Client: The target is a RadC-like JAB domain-containing protein from Bacteroidota. Its site mixes nonpolar helical side chains with lysines, arginines and glutamines, so how does a minibinder cover the greasy parts without stranding the polar ones?

Target sequence: MNQNLFLSSIAEVQITYSAKIRPSDRTKIGGAKDAYEIMRHVFTDIEHREFFYALLLNRGNEVLGYYEVSKGGISGTVVDVRLIMQAAVKANCSAIILAHNHPSGSLQASDADLRITRKIKQACSVLDISLLDHLILTNYSYMSFADEGIL

Starting binder: DDYREVRATVDFTDDDATLYVEDEDTGSPEVDLTKEEQLEIFLAALDEAEENGGLKNVTVTLVFRLPRR

Computed backbone of the complex, before any changes:
Amino acid sequence: MNQNLFLSSIAEVQITYSAKIRPSDRTKIGGAKDAYEIMRHVFTDIEHREFFYALLLNRGNEVLGYYEVSKGGISGTVVDVRLIMQAAVKANCSAIILAHNHPSGSLQASDADLRITRKIKQACSVLDISLLDHLILTNYSYMSFADEGIL
Amino acid sequence: DDYREVRATVDFTDDDATLYVEDEDTGSPEVDLTKEEQLEIFLAALDEAEENGGLKNVTVTLVFRLPRR
Repeated sequence: MNQNLFLSSIAEVQITYSAKIRPSDRTKIGGAKDAYEIMRHVFTDIEHREFFYALLLNRGNEVLGYYEVSKGGISGTVVDVRLIMQAAVKANCSAIILAHNHPSGSLQASDADLRITRKIKQACSVLDISLLDHLILTNYSYMSFADEGIL
Repeated sequence: DDYREVRATVDFTDDDATLYVEDEDTGSPEVDLTKEEQLEIFLAALDEAEENGGLKNVTVTLVFRLPRR
């Protein structure tokens, strides 16, 4: 029995991303604070659940849209490099910014945060896409991997 | 025979990775890969590297047998 249907079900999740933004409404990203201001309004349950997002940018660093990569429980978030990079390829973006939250209020990157960031950076380099930053958000603040020199 | 060998190599470094493809009939036709194809090769190489001890300065070669054109 040929099981091609199994492969099609895997791809189904990867086609969908959360929003597209009209060209006239696009926000330019000049630094971590600009990305934070967009993302702080996207997170809806920042104190109870971890969410992971990818901002998708054009060559002019204008936000094309964002993609909610994962859903998670209070104890963690499952993030898949495939989902992020497929969204980036489908959007034909030139750059991405990663963002996730820590309900605990910690701004410290976990080992898992560092590992996923490295994998995405490596995927980006193969695909000629720029990984510009990774933000960790809490209810009142953020930490930028780029600003901290750990990107 | 009616098959050719295509070798795709992904070199993982600390910050980057590179993809190189060698087709036994045409050499290195890098321009022929779509971004979707490059991503699938990268993901397969990533899975292989992680199964065999991690990503630090690792080279993964995937070998495909494809019908001749």

Consultant: We can compare each mutant with the parent sequence, meaning the best design so far. All structures and changes in binding here come from computation, not measurement.

Client: Take L39A. Binder L39, in the helix, lies against target M85, Q86 and L127.

Consultant: The mutant scores below the parent sequence. Alanine reaches only L127. Binder E37 gains target L7, and binder L62 and V63 gain target Q3, but these apparently cannot make up for the lost nonpolar bulk.

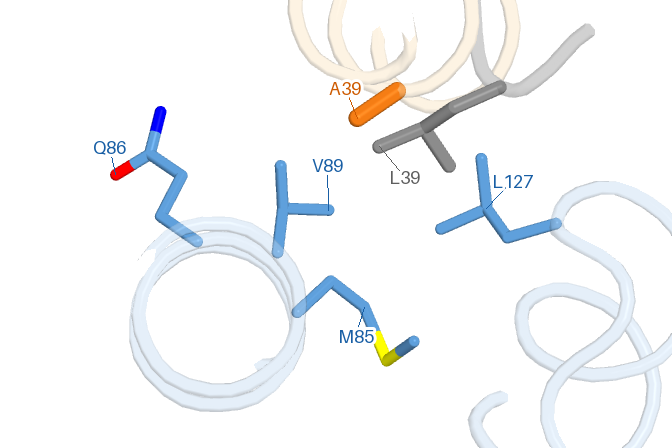
L39A beside target M85, Q86, V89 and L127, with the old side chain gray, the new one orange and target residues blue. Each close-up shows one of several predicted models, with close polar atoms joined by dashes; only those that persist from model to model count as bonds in the text.

Client: What about Q38N? That helix glutamine rests on target L127.

Consultant: It is expected to be a much weaker binder. No reliable bound arrangement emerges, so it is only a guess that the shorter side chain cannot reach L127.

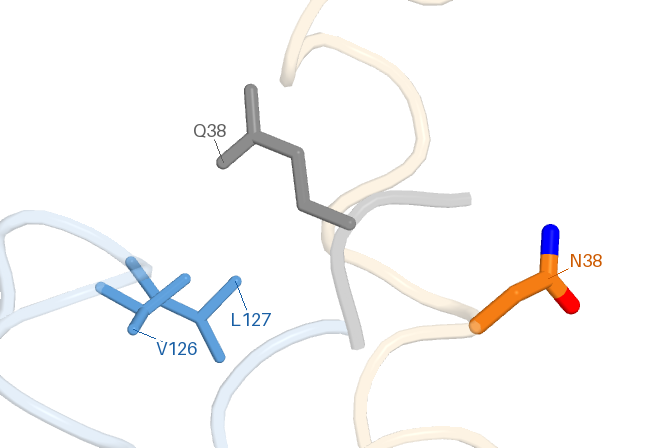
Q38N laid onto the earlier design's pose, with target V126 and L127.

Client: And T13A, where the loop threonine makes a backbone hydrogen bond to target Q122?

Consultant: The predicted effect is about neutral. The bond persists, presumably because it does not need the threonine side chain. T13 stays.

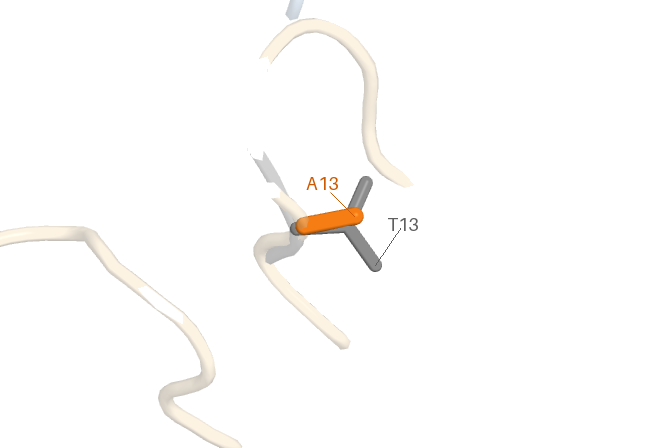
T13A, with no target residue near enough to draw.

Client: L46V shortens a helix residue that touches target K119.

Consultant: It scores about level with the parent sequence and is not adopted. Valine still meets K119, which may be why little changes.

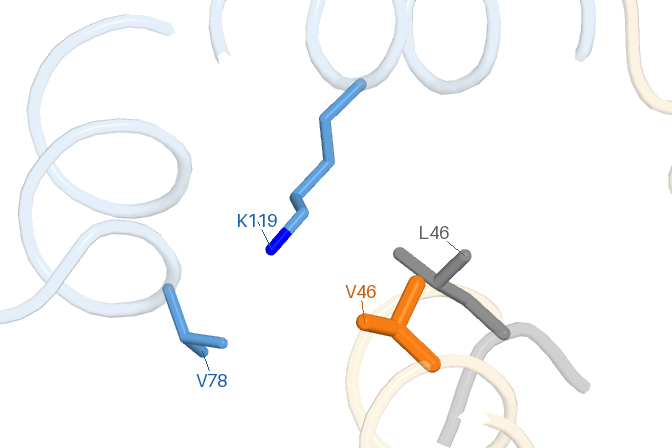
L46V with target V78 and K119.

Client: How does L43Q fare? This helix leucine leans on target R82.

Consultant: The predicted effect is strongly negative, and the binder's placement becomes uncertain. Leucine probably covers the hydrocarbon stem of arginine better than a polar amide can.

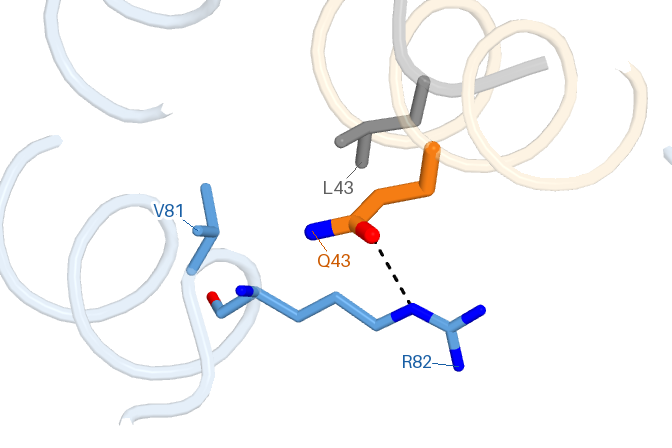
L43Q with target V81 and R82.

Client: D15F replaces a loop aspartate lying against target K121.

Consultant: This mutant scores far above the parent sequence and takes its place. F15 also contacts K121. The aspartate shows no salt bridge there, so a ring may make better use of the lysine's methylene chain.

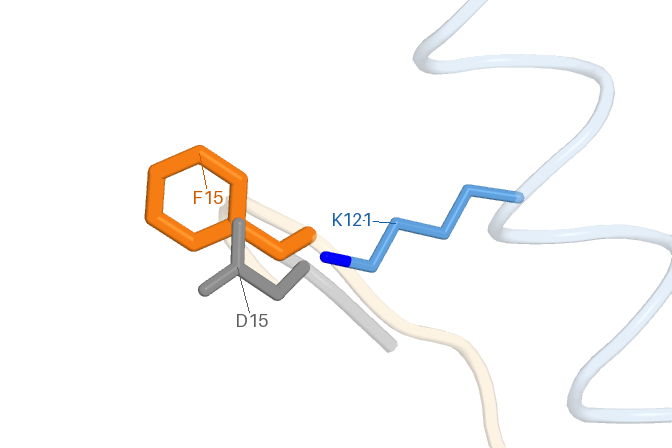
D15F with target K121.

Client: With F15 in place, what does Q38K do to the glutamine's contact with target L127?

Consultant: A much weaker binder is expected. Lysine only grazes target V126 and L127, and binder F15 loses target K121. Since asparagine also fares poorly, glutamine's length and neutrality may both matter.

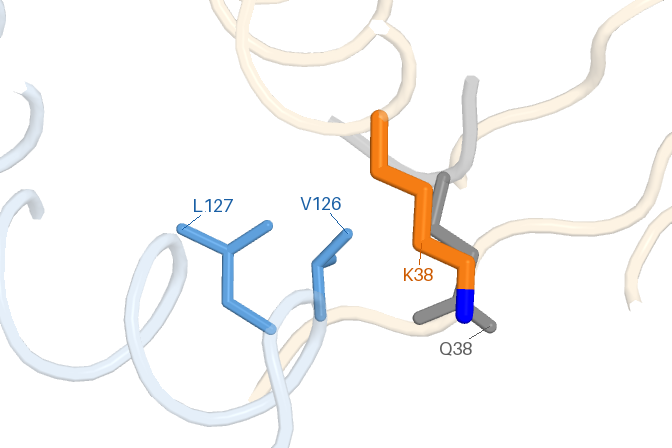
Q38K with target V126 and L127.

Client: D32P alters a loop residue with no lasting target contact.

Consultant: It scores far below the parent sequence. Proline makes no lasting contact either, yet binder F15 comes off target K121. Local contacts do not explain this, though proline might distort the loop.

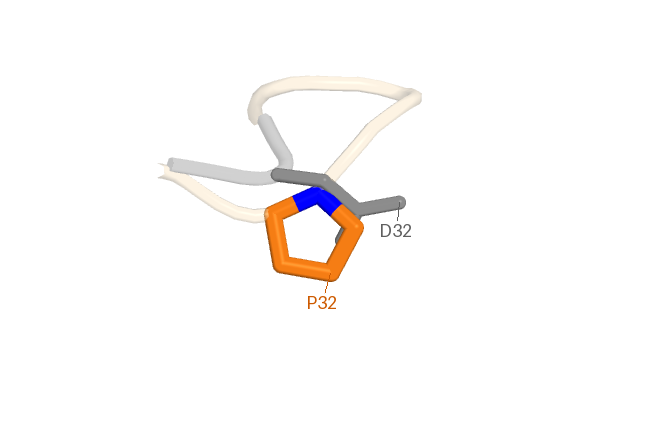
D32P, with no target residue close enough to show.

Client: What of L46M, at the leucine beside target K119?

Consultant: The predicted effect is negative. Methionine keeps K119, but binder Q38 loses target L127. As valine is tolerated, a compact, branched side chain may seat the helix better than a long, flexible one.

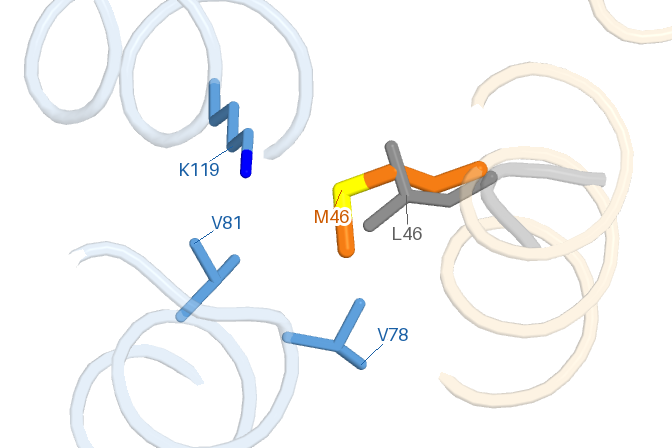
L46M with target V78, V81 and K119, the old binder laid onto the new pose.

Client: E40V changes the helix glutamate that forms a salt bridge with target R82.

Consultant: That is expected to be a weaker binder. Valine touches target L7 and I10, and binder E48 gains a hydrogen bond to target Q3, but the lost charge pair seems to be worth more.

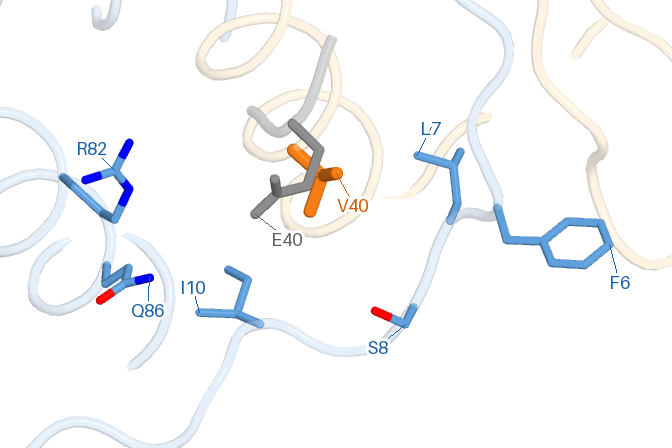
E40V with target F6, L7, S8, I10, R82 and Q86.

Client: And L19F? This leucine, on the binder's second strand, contacts target V126.

Consultant: The mutant scores far below the parent sequence, with no trustworthy pose to inspect. The ring may be too large for the space or may disturb the binder's own fold.

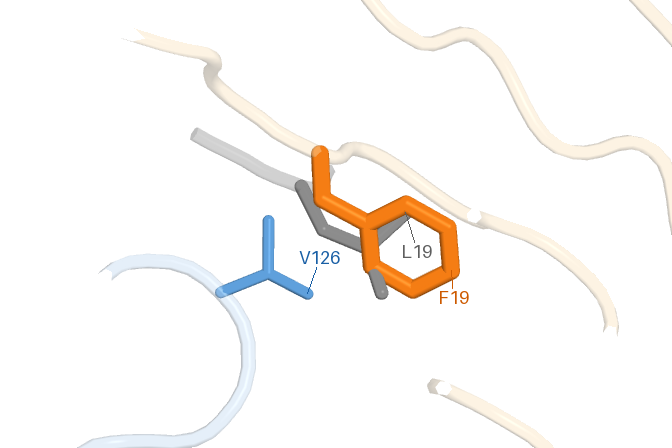
L19F with target V126.

Client: A44H enlarges a helix residue that has no consistent target partner.

Consultant: Predicted binding is essentially unchanged. Histidine reaches target L5, seemingly for little net gain, and A44 is kept.

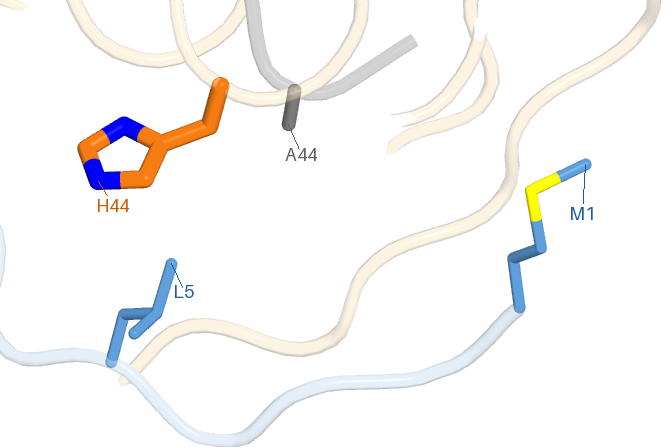
A44H with target M1 and L5.

Client: F42Y adds a hydroxyl to the helix residue sitting on target Q122, A123 and V126.

Consultant: The predicted effect is large and negative. Tyrosine keeps those partners and hydrogen bonds to the backbone of target K119, while binder L39 gains target V89. However, binder F15 loses target K121. Fitting the hydroxyl may shift the binder, and stripping its water may cost more than the new bond returns.

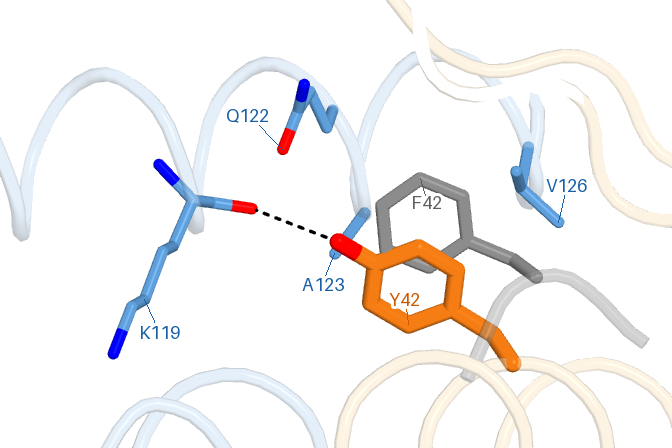
F42Y with target K119, Q122, A123 and V126.

Client: What happens with L39V, at the leucine spanning target M85, Q86 and L127?

Consultant: It is expected to be a far weaker binder. Valine holds M85 and L127 but loses Q86. Both smaller replacements suggest that leucine's reach matters, although the contacts do not explain why this drop is so large.

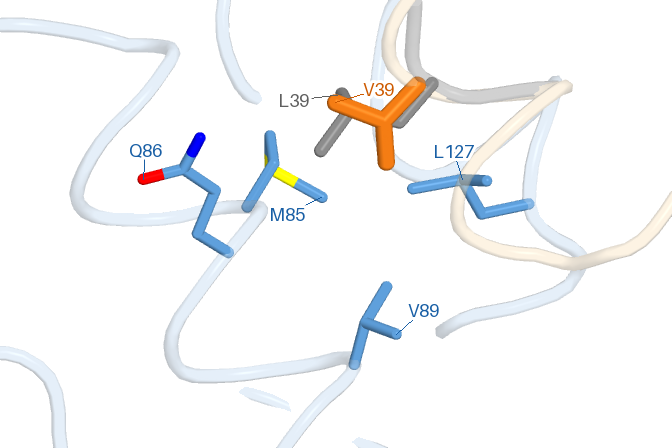
L39V with target M85, Q86, V89 and L127.

Client: L55T puts a polar residue in place of a loop leucine touching target K119.

Consultant: It scores above the parent sequence, so T55 is carried forward with F15. Threonine trades the K119 contact for backbone and side-chain hydrogen bonds to target Q122. A small hydroxyl-bearing residue probably suits that amide and helps anchor the loop.

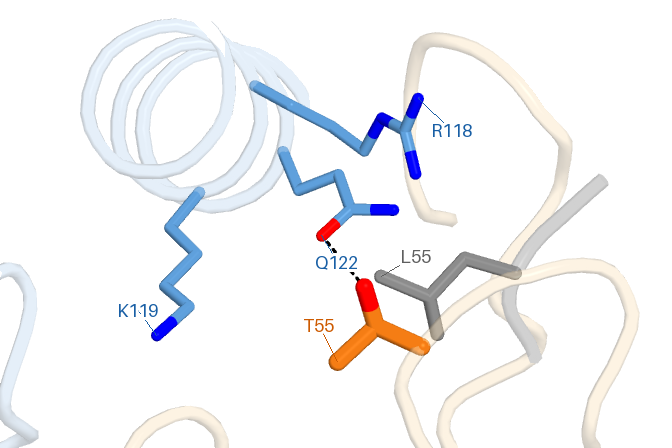
L55T with target R118, K119 and Q122.

Client: Next door, K56E reverses a charge. The lysine lies against target R118, positive beside positive.

Consultant: The mutant scores about the same, and K56 remains. Glutamate keeps the contact and forms a salt bridge with R118. Water may screen these charges enough that their sign matters little.

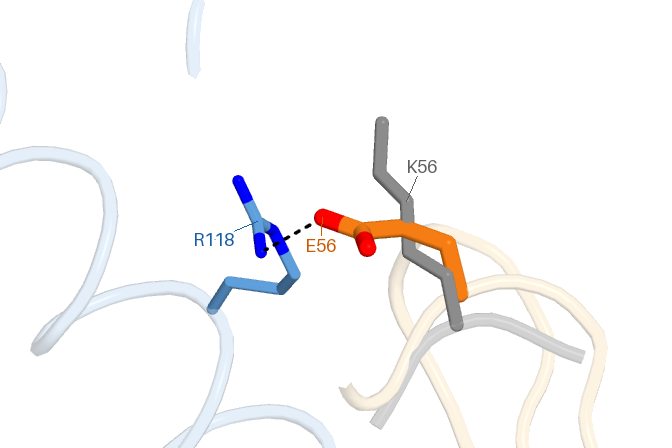
K56E with target R118.

Client: And K35L? That helix lysine touches target V89 and hydrogen bonds to the backbone of target L127.

Consultant: Here the predicted effect is negative. Leucine merely brushes both, and binder E36, Q38 and L46 lose target V89, L127 and V81, respectively. The lysine's hydrogen bond likely helps hold the helix in position.

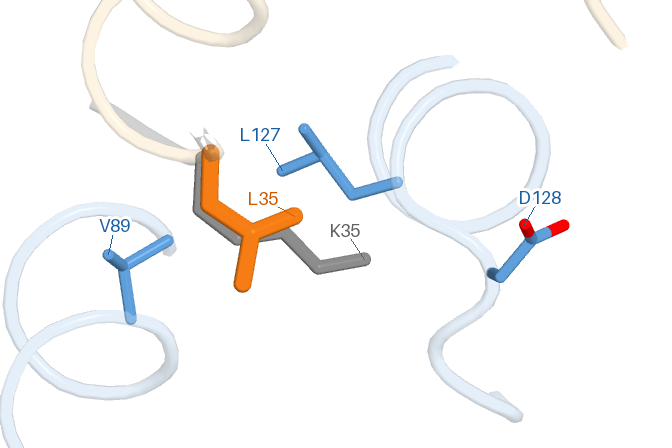
K35L with target V89, L127 and D128.

Client: Which design is best overall?

Consultant: D15F+L55T, which is expected to be a much stronger binder than the start and has a confidently modelled interface.

Its sequence: DDYREVRATVDFTDFDATLYVEDEDTGSPEVDLTKEEQLEIFLAALDEAEENGGTKNVTVTLVFRLPRR

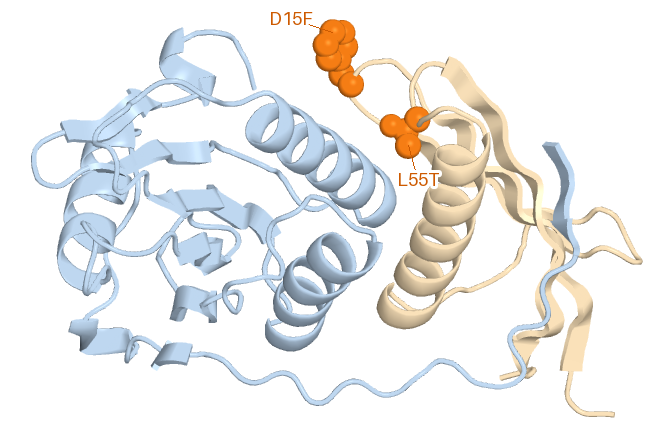
The whole final complex, with the target pale blue, the binder pale orange and the D15F+L55T side chains as orange spheres.

Client: So what does this target want from a binder?

Consultant: The predictions favor a closely fitted nonpolar center: binder L39 across target M85, Q86 and L127, binder F42 and L19 on target V126, and binder L43 on target V81 and R82. Binder position 46 accepts leucine or valine. Around that center, they favor glutamine at 38, lysine at 35 for its bond to the target backbone, and glutamate at 40 opposite target R82. In the binder's loops, they prefer an aromatic ring at 15 against target K121 and threonine at 55 bonding to target Q122. Positions 13, 44 and 56 tolerate the substitutions tried.

They argue against shrinking binder L39, enlarging L19, adding polarity at 42 or 43, or placing methionine at 46 or proline at 32. Replacing Q38 with asparagine or lysine is disfavored too, as is exchanging the polar links at 35 and 40 for nonpolar side chains.